# Nanobody edits against a ribbon-helix-helix protein

The target is a ribbon-helix-helix domain-containing protein from Hyphomicrobiales.

Target sequence: MTIRKRSVSIAGHRTSFSLEDPFLEELKNLADRRGVSFAALVRTIDAKRPPDTNLSSALRLTVLDDLKARCNAATENATSVPGDAPSQPSGSRSGTSPSS

Starting nanobody, numbered sequentially along the chain: QVQLQESGGGLVQAGGSLRLSCVASGRNISNDAMVWFRQAPGKERKFVAAILLEYGELAESVKGRFTISRDNAKNTVHLQMNSLKPEDTAVYYCHSLETGGGDHYWGKGTQVTVSS

Predicted complex (target, then binder):
């Protein structure tokens, strides 16, 4: 498991944090979905975090909360059963009809 | 070929416990976001719990009763369900998401029934 140290500029100050690659990737995707830069997202999370929660922990919680919210939104807008959804990507492979 | 297989469901009396397992084959899920959903008869699918690496989150309705965990050596995610209630009755589904916008995989579900 790889942890990477990162720095972003917030109001003229560099702010450092460490995140595992899976969390970092999800956080980048969240920034893209919100239409903001990664640095702007980190700044927002840093500003809202409780004083007793370090930045890396606040970032992980944000990722987990985003996963929860996306799952809840999918269930509100969809009628499909998860077991009936595509369980694997369906490529461009066309079906072959067996005939005698 | 990627498959998710749930197990550990069944019939249990209120106040009892069950431990669900989701075993993956065809890919290593250590870096995936793993999610448990449940769907009661006639209801929409609802979030129960998620885990990414060692960090988990639970739905508010199950906090204090359920615990999510993973065993990477067995490529498995667990949902420990304690103090079960009739309203926990549902089909429980395992779901994996590759981080970074990758593919999604679904299990077939396991039935949990809690009698009063």
């Amino acid at each position: 498991m790889t942890i990477r140290k990162r720095s972003v500029s917030i109001a003229g100050h560099r702010t450092s944090f460490s995140l595992e690659d899976p969390f970092l990737e999800e956080l980048k995707n969240l920034a893209d979905r919100r239409g903001v830069s990664f640095a702007a997202l980190v700044r927002t999370i840093d500003a809202k975090r409780p004083p007793d929660t370090n930045l890396s922990s606040a970032l992980r919680l944000t990722v987990l909360d985003d996963l929860k919210a996306r799952c809840n939104a999918a269930t509100e807008n969809a009628t499909s059963v998860p077991g009936d959804a595509p369980s694997q990507p369906s490529g461009s492979r066309s079906g072959t009809s067996p005939s005698s | 070929q990627v498959q998710l297989q749930e197990s550990g469901g069944g019939l249990v009396q209120a106040g009892g416990s069950l431990r669900l397992s989701c075993v993956a084959s065809g890919r290593n899920i250590s870096n995936d976001a793993m999610v448990w959903f449940r769907q009661a008869p006639g209801k929409e699918r609802k979030f129960v719990a998620a885990i990414l690496l060692e960090y988990g989150e639970l739905a508010e309705s199950v906090k204090g009763r359920f615990t999510i965990s993973r065993d990477n050596a067995k490529n498995t995610v667990h949902l420990q369900m304690n103090s079960l209630k009739p309203e926990d009755t549902a089909v429980y589904y395992c779901h994996s998401l590759e981080t970074g916008g990758g593919d999604h995989y679904w299990g077939k579900g396991t039935q949990v029934t809690v009698s009063s």

All structures and effects on binding here are computational predictions, not measurements.

## G56S/G100Y

G56S/G100Y is likely to be very detrimental to binding, relative to the starting design, which remains the running best. In the starting binder, G56 in CDR2 grazes target L64, and the backbone of G100 in CDR3 hydrogen-bonds to target E26. The mutant cannot be placed reliably on the target. Either glycine might allow a tight fit or an unusual backbone shape, but the pair does not show which edit matters.

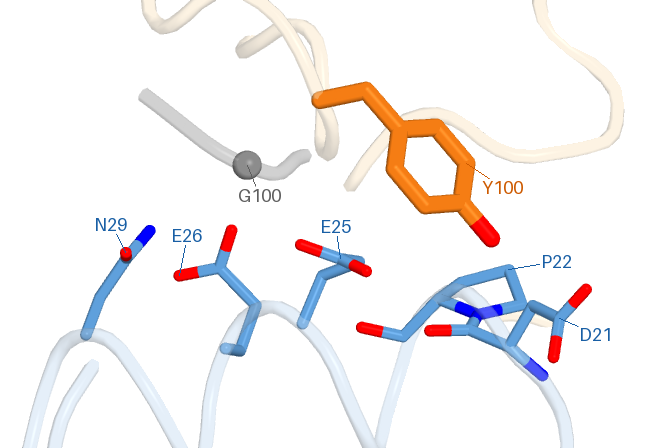
G100Y overlaid on the earlier pose near target P22, E25 and E26, with the old side chain gray, the new one orange and target residues blue. In every panel, a dashed line is a polar contact in that particular model; a bond that most other predictions lack is treated as absent in the text.

## G101W

The G101W mutant should bind less tightly than the running best. G101 in CDR3 brushes target E26 and N29, whereas the tryptophan finds no lasting partner. Binder R45 also loses its backbone hydrogen bond to target T75 and its contact with P82. The large ring seems to add bulk without adding interface.

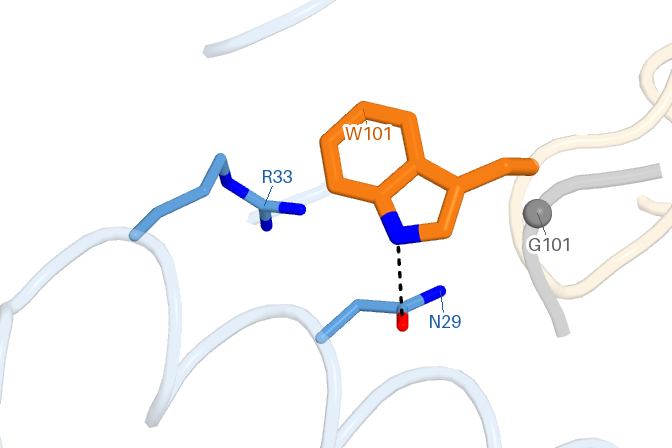
G101W with target N29 and R33.

## L53F/G56N

Our model suggests that L53F/G56N severely hinders recognition of the target. L53 in CDR2 normally lies against target M1, E20, P22 and F23, and the mutant has no dependable binding mode. A rigid ring may not fit the leucine's site, though replacing G56 could equally be responsible.

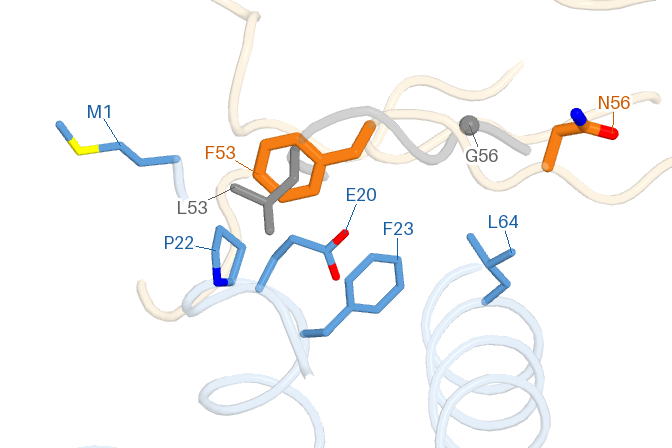
L53F/G56N with target M1, E20, P22, F23 and L64.

## L53R/G56A

With L53R/G56A, the binder may well bind far less avidly. Arginine brings a charge to the largely nonpolar patch that L53 covers, and alanine adds a methyl group beside target L64. The model finds no convincing complex, and the two effects cannot be separated.

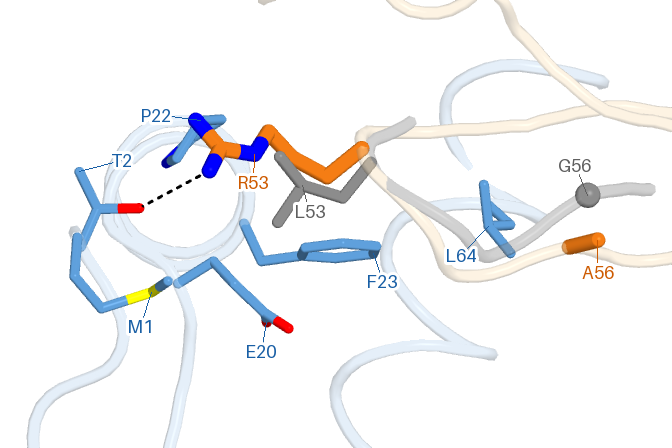
L53R/G56A with target M1, E20, P22, F23 and L64.

## S30V

Versus the running best, the S30V mutant is probably an equally good binder, and it is not carried forward. Neither serine nor valine at this CDR1 position stays in touch with the target. The binder moves, and its R45 loses the backbone hydrogen bond to target T75 and the contact with P82, so these appear dispensable.

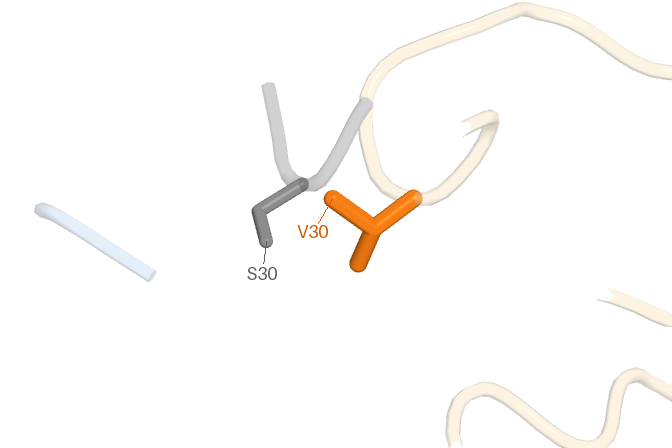
S30V, with no target residue close enough to draw.

## L52R

Put simply, L52R is predicted to make this binder stick much less tightly. L52 in CDR2 rests against target P22 and F23, and with arginine there the binder has no well-defined position. The likely problem is burying a charged group against a hydrophobic surface.

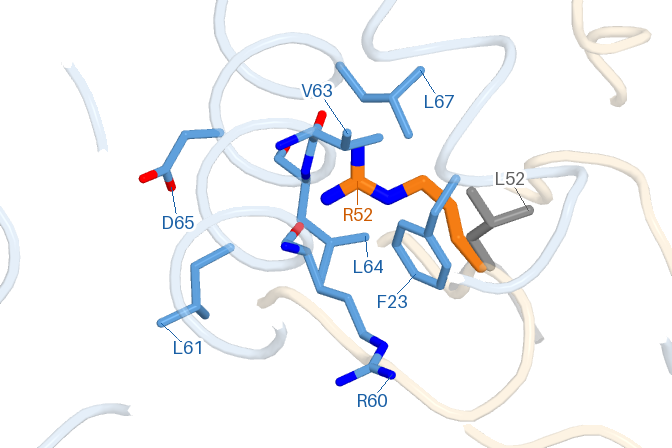
L52R overlaid on the earlier pose, with target F23, R60, V63, L64 and L67.

## L52F

L52F is likely beneficial for binding, and it becomes the running best. Phenylalanine keeps the leucine's contacts with target P22 and F23 and also reaches E26, V63, L64 and L67. The ring plausibly fills this mostly hydrophobic pocket between helices more completely.

The binder settles differently as well. Its Y55 gains a hydrogen bond to target R60 and packing against E20, and its F37 meets target N72. Binder N31 loosens from target P22, and binder R45 gives up its backbone hydrogen bond to T75 and its contact with P82.

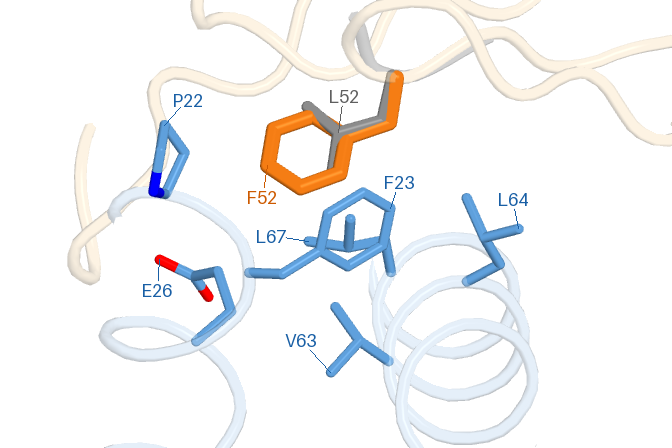
L52F with target P22, F23, E26, V63, L64 and L67, the old binder overlaid on the new pose.

## G100K

The G100K mutant should bind more tightly than the running best, so it is kept alongside L52F. The glycine's backbone hydrogen bond to target E26 disappears, and the lysine makes no persistent contact. The binder repositions, taking its F52 away from target L64. These contacts do not explain the gain, but they do suggest that position 100 need not be glycine.

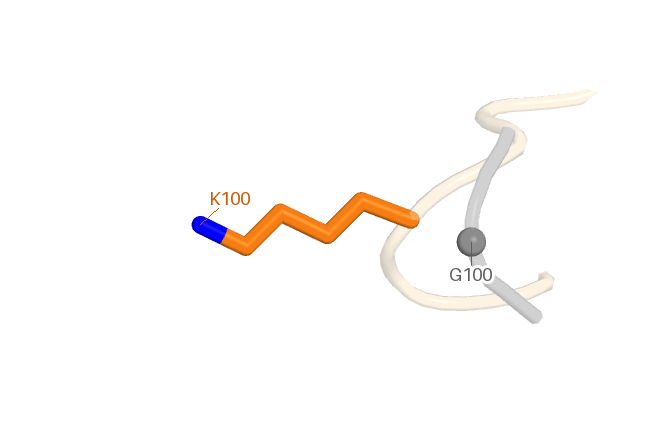
G100K with the old binder overlaid on the new pose and no target residue close enough to draw.

## G56L/H104Y

Our model suggests that G56L/H104Y greatly hinders recognition. Both edits enlarge a binder residue, G56 beside target L64 and H104 in CDR3 against target A74, and no trustworthy complex emerges. Serine, asparagine, alanine and leucine at position 56 all accompany this result. That points to a need for glycine, although each comes with a second edit.

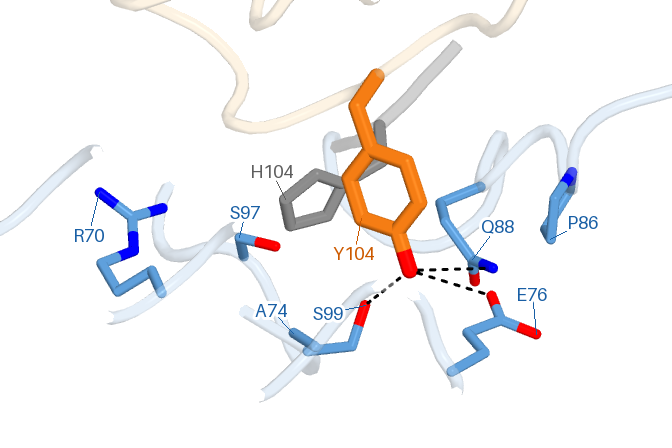
H104Y with nearby target residues including R70, A74 and E76.

## F52R/E57P

With F52R/E57P, the binder may well bind much less avidly. The edits remove the ring from the pocket around target F23 and take away binder E57, which forms a salt bridge with target K68 while sitting near the like-charged D65. The mutant's placement is uncertain. Arginine at 52 is already disruptive alone, so this says little about proline at 57.

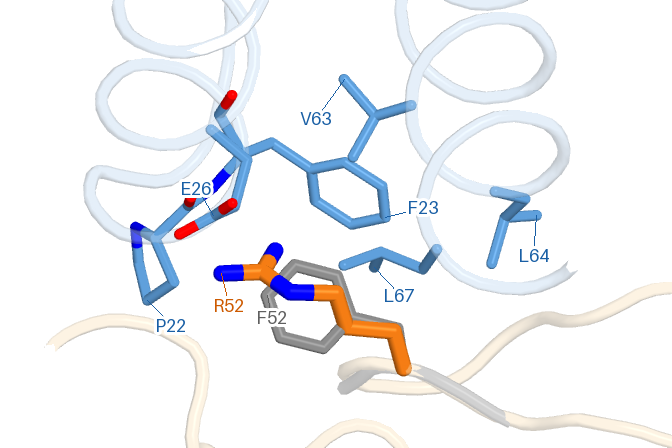
F52R overlaid on the earlier pose, with target P22, F23, E26, V63, L64 and L67.

## H95L

Versus the running best, the H95L mutant is probably a far weaker binder. Histidine and leucine at the base of CDR3 both touch target C71. The binder shifts, and its T99 even gains a backbone hydrogen bond to target R70. The contacts do not account for the loss, though the histidine's flat, polar ring may help seat the loop.

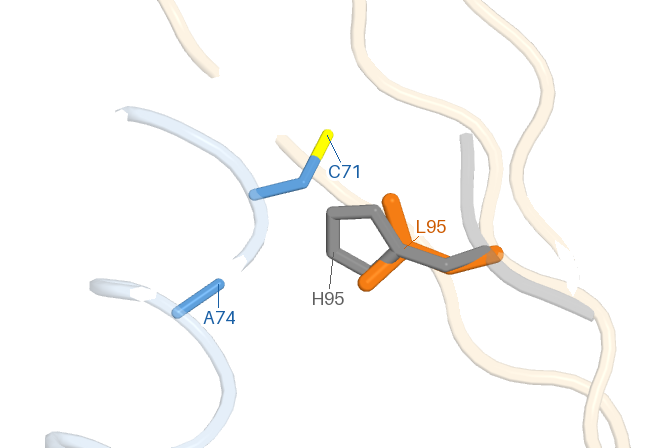
H95L with target C71 and A74.

## N28S/E57L

Put simply, N28S/E57L is expected to make this binder stick more tightly, and both edits join the running best. Position 28 in CDR1 has no stable contact before or after. In CDR2, L57 trades the glutamate's salt bridge for packing against target L64 and K68, and removes the like charge near D65. As the binder adjusts, its H104 also reaches target C71.

Leucine could suit the nonpolar surface of L64 and the lysine's hydrocarbon stem, but neither edit is tested alone.

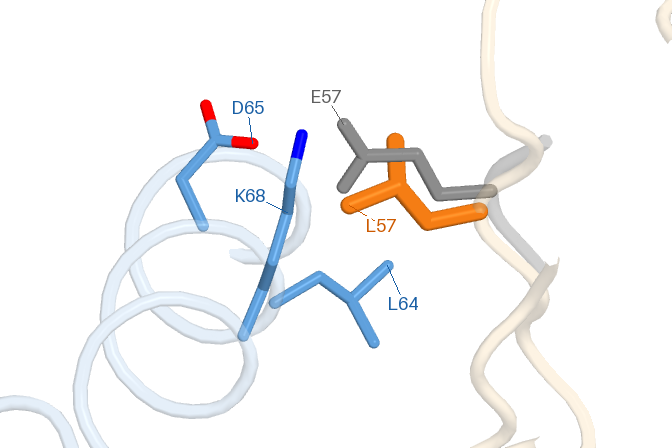
E57L with target L64, D65 and K68.

## N31Y/L97R

N31Y/L97R is likely to be strongly detrimental to binding, relative to the running best. In CDR1, Y31 lies against target P22, which the asparagine only skims. In CDR3, L97's packing against target R70 and C71 gives way to an arginine close to the positive R70. The binder is displaced, and its H104 leaves target C71 and A74. Repulsion and lost packing are plausible causes, though the tyrosine may contribute.

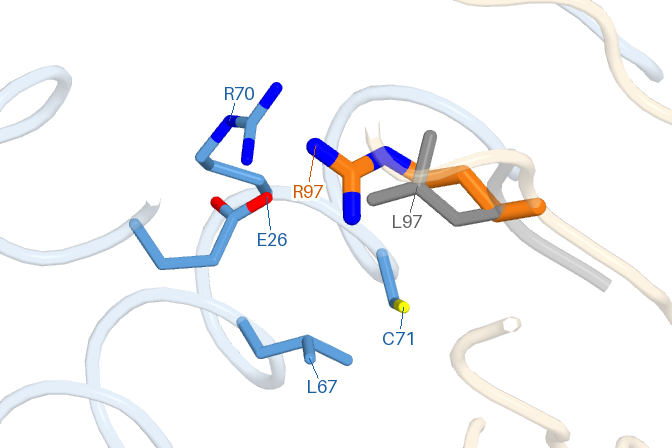
L97R with target E26, L67, R70 and C71.

## H95E

The H95E mutant should bind far less tightly than the running best. Glutamate still touches target C71, but the binder moves and its framework W106 loses target T75. With both a nonpolar and an acidic replacement faring badly, something specific to histidine, perhaps its shape or hydrogen bonding, seems to matter.

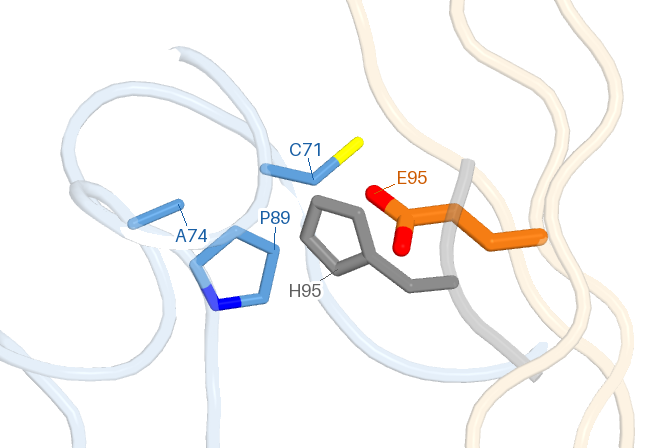
H95E with target C71, A74 and P89.

## F52S

Our model suggests that F52S sharply hinders recognition. Binder F52 spans target P22, F23, E26, V63 and L67, and with serine the model cannot settle on a complex. A small polar side chain presumably leaves the pocket empty, consistent with a site that prefers hydrophobic bulk.

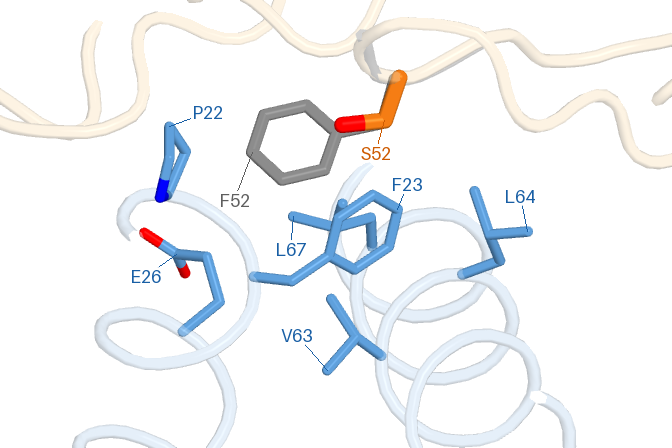
F52S overlaid on the earlier pose, with target P22, F23, E26, V63, L64 and L67.

## Y55D

With Y55D, the binder may well bind far less avidly. Y55 in CDR2 hydrogen-bonds to target E20 and R60 and lies against both, as well as F23. Aspartate keeps a contact with F23 and forms a salt bridge with R60, but loses E20. The charge pair apparently cannot replace the tyrosine's broad ring and hydrogen bonds.

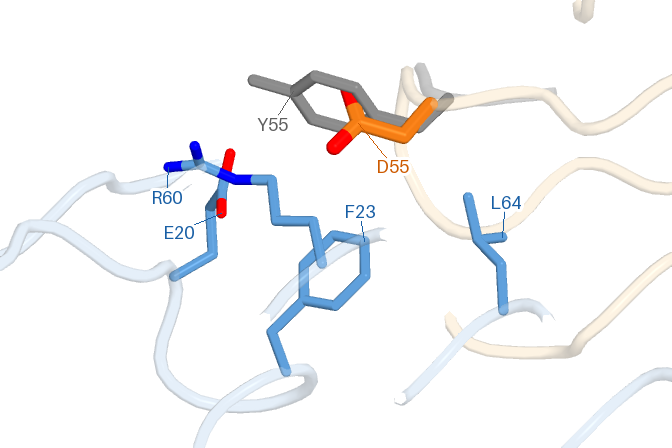
Y55D with target E20, F23, R60 and L64.

## H104D

Versus the running best, the H104D mutant is probably a much weaker binder. Binder H104 covers target C71 and A74, whereas aspartate only glances off A74. The binder shifts, and its framework F37 loses target T75. A short, charged side chain seems a poor cover for this nonpolar stretch of helix.

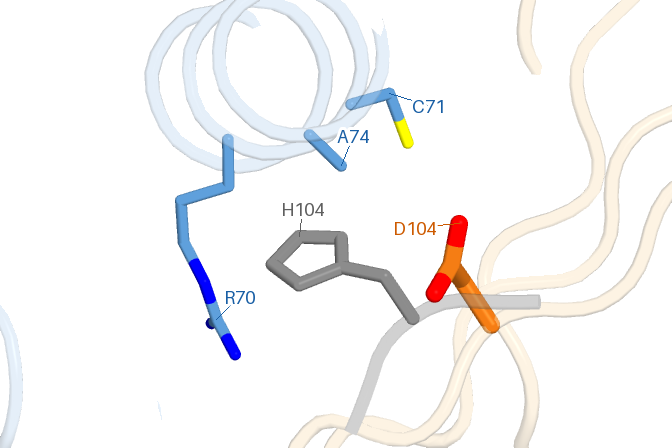
H104D with target R70, C71 and A74.

## The overall best design

The best design carries N28S/L52F/E57L/G100K. It is predicted to bind far better than the start, with a confidently modelled interface.

Final sequence: QVQLQESGGGLVQAGGSLRLSCVASGRSISNDAMVWFRQAPGKERKFVAAIFLEYGLLAESVKGRFTISRDNAKNTVHLQMNSLKPEDTAVYYCHSLETKGGDHYWGKGTQVTVSS

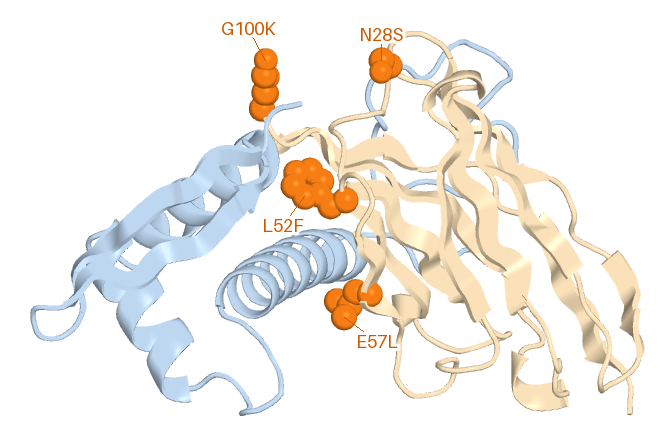
The final complex, with the target pale blue, the binder pale orange and the side chains that differ from the start as orange spheres.

## What this target wants from a binder

The predictions favor a CDR2 that covers the hydrophobic surface around target P22, F23, V63, L64 and L67. Binder position 52 does best with an aromatic ring, ahead of leucine and far ahead of arginine or serine. Position 55 favors tyrosine, which bridges target E20 and R60. Leucines at 53 and 57 and glycine at 56 are also preferred, though that evidence comes from paired edits.

The other main patch is the target helix around C71, met by binder H95, L97 and H104 along with V35, F37, F47 and W106. Here the predictions favor keeping both histidines and the leucine. Lysine is favored at binder position 100, for reasons the contacts leave open.

The edits to avoid are those that put charge on the nonpolar patches, trade a well-fitted ring for a salt bridge, or add tryptophan's bulk at 101. An arginine facing target R70 and any side chain at 56 also look risky.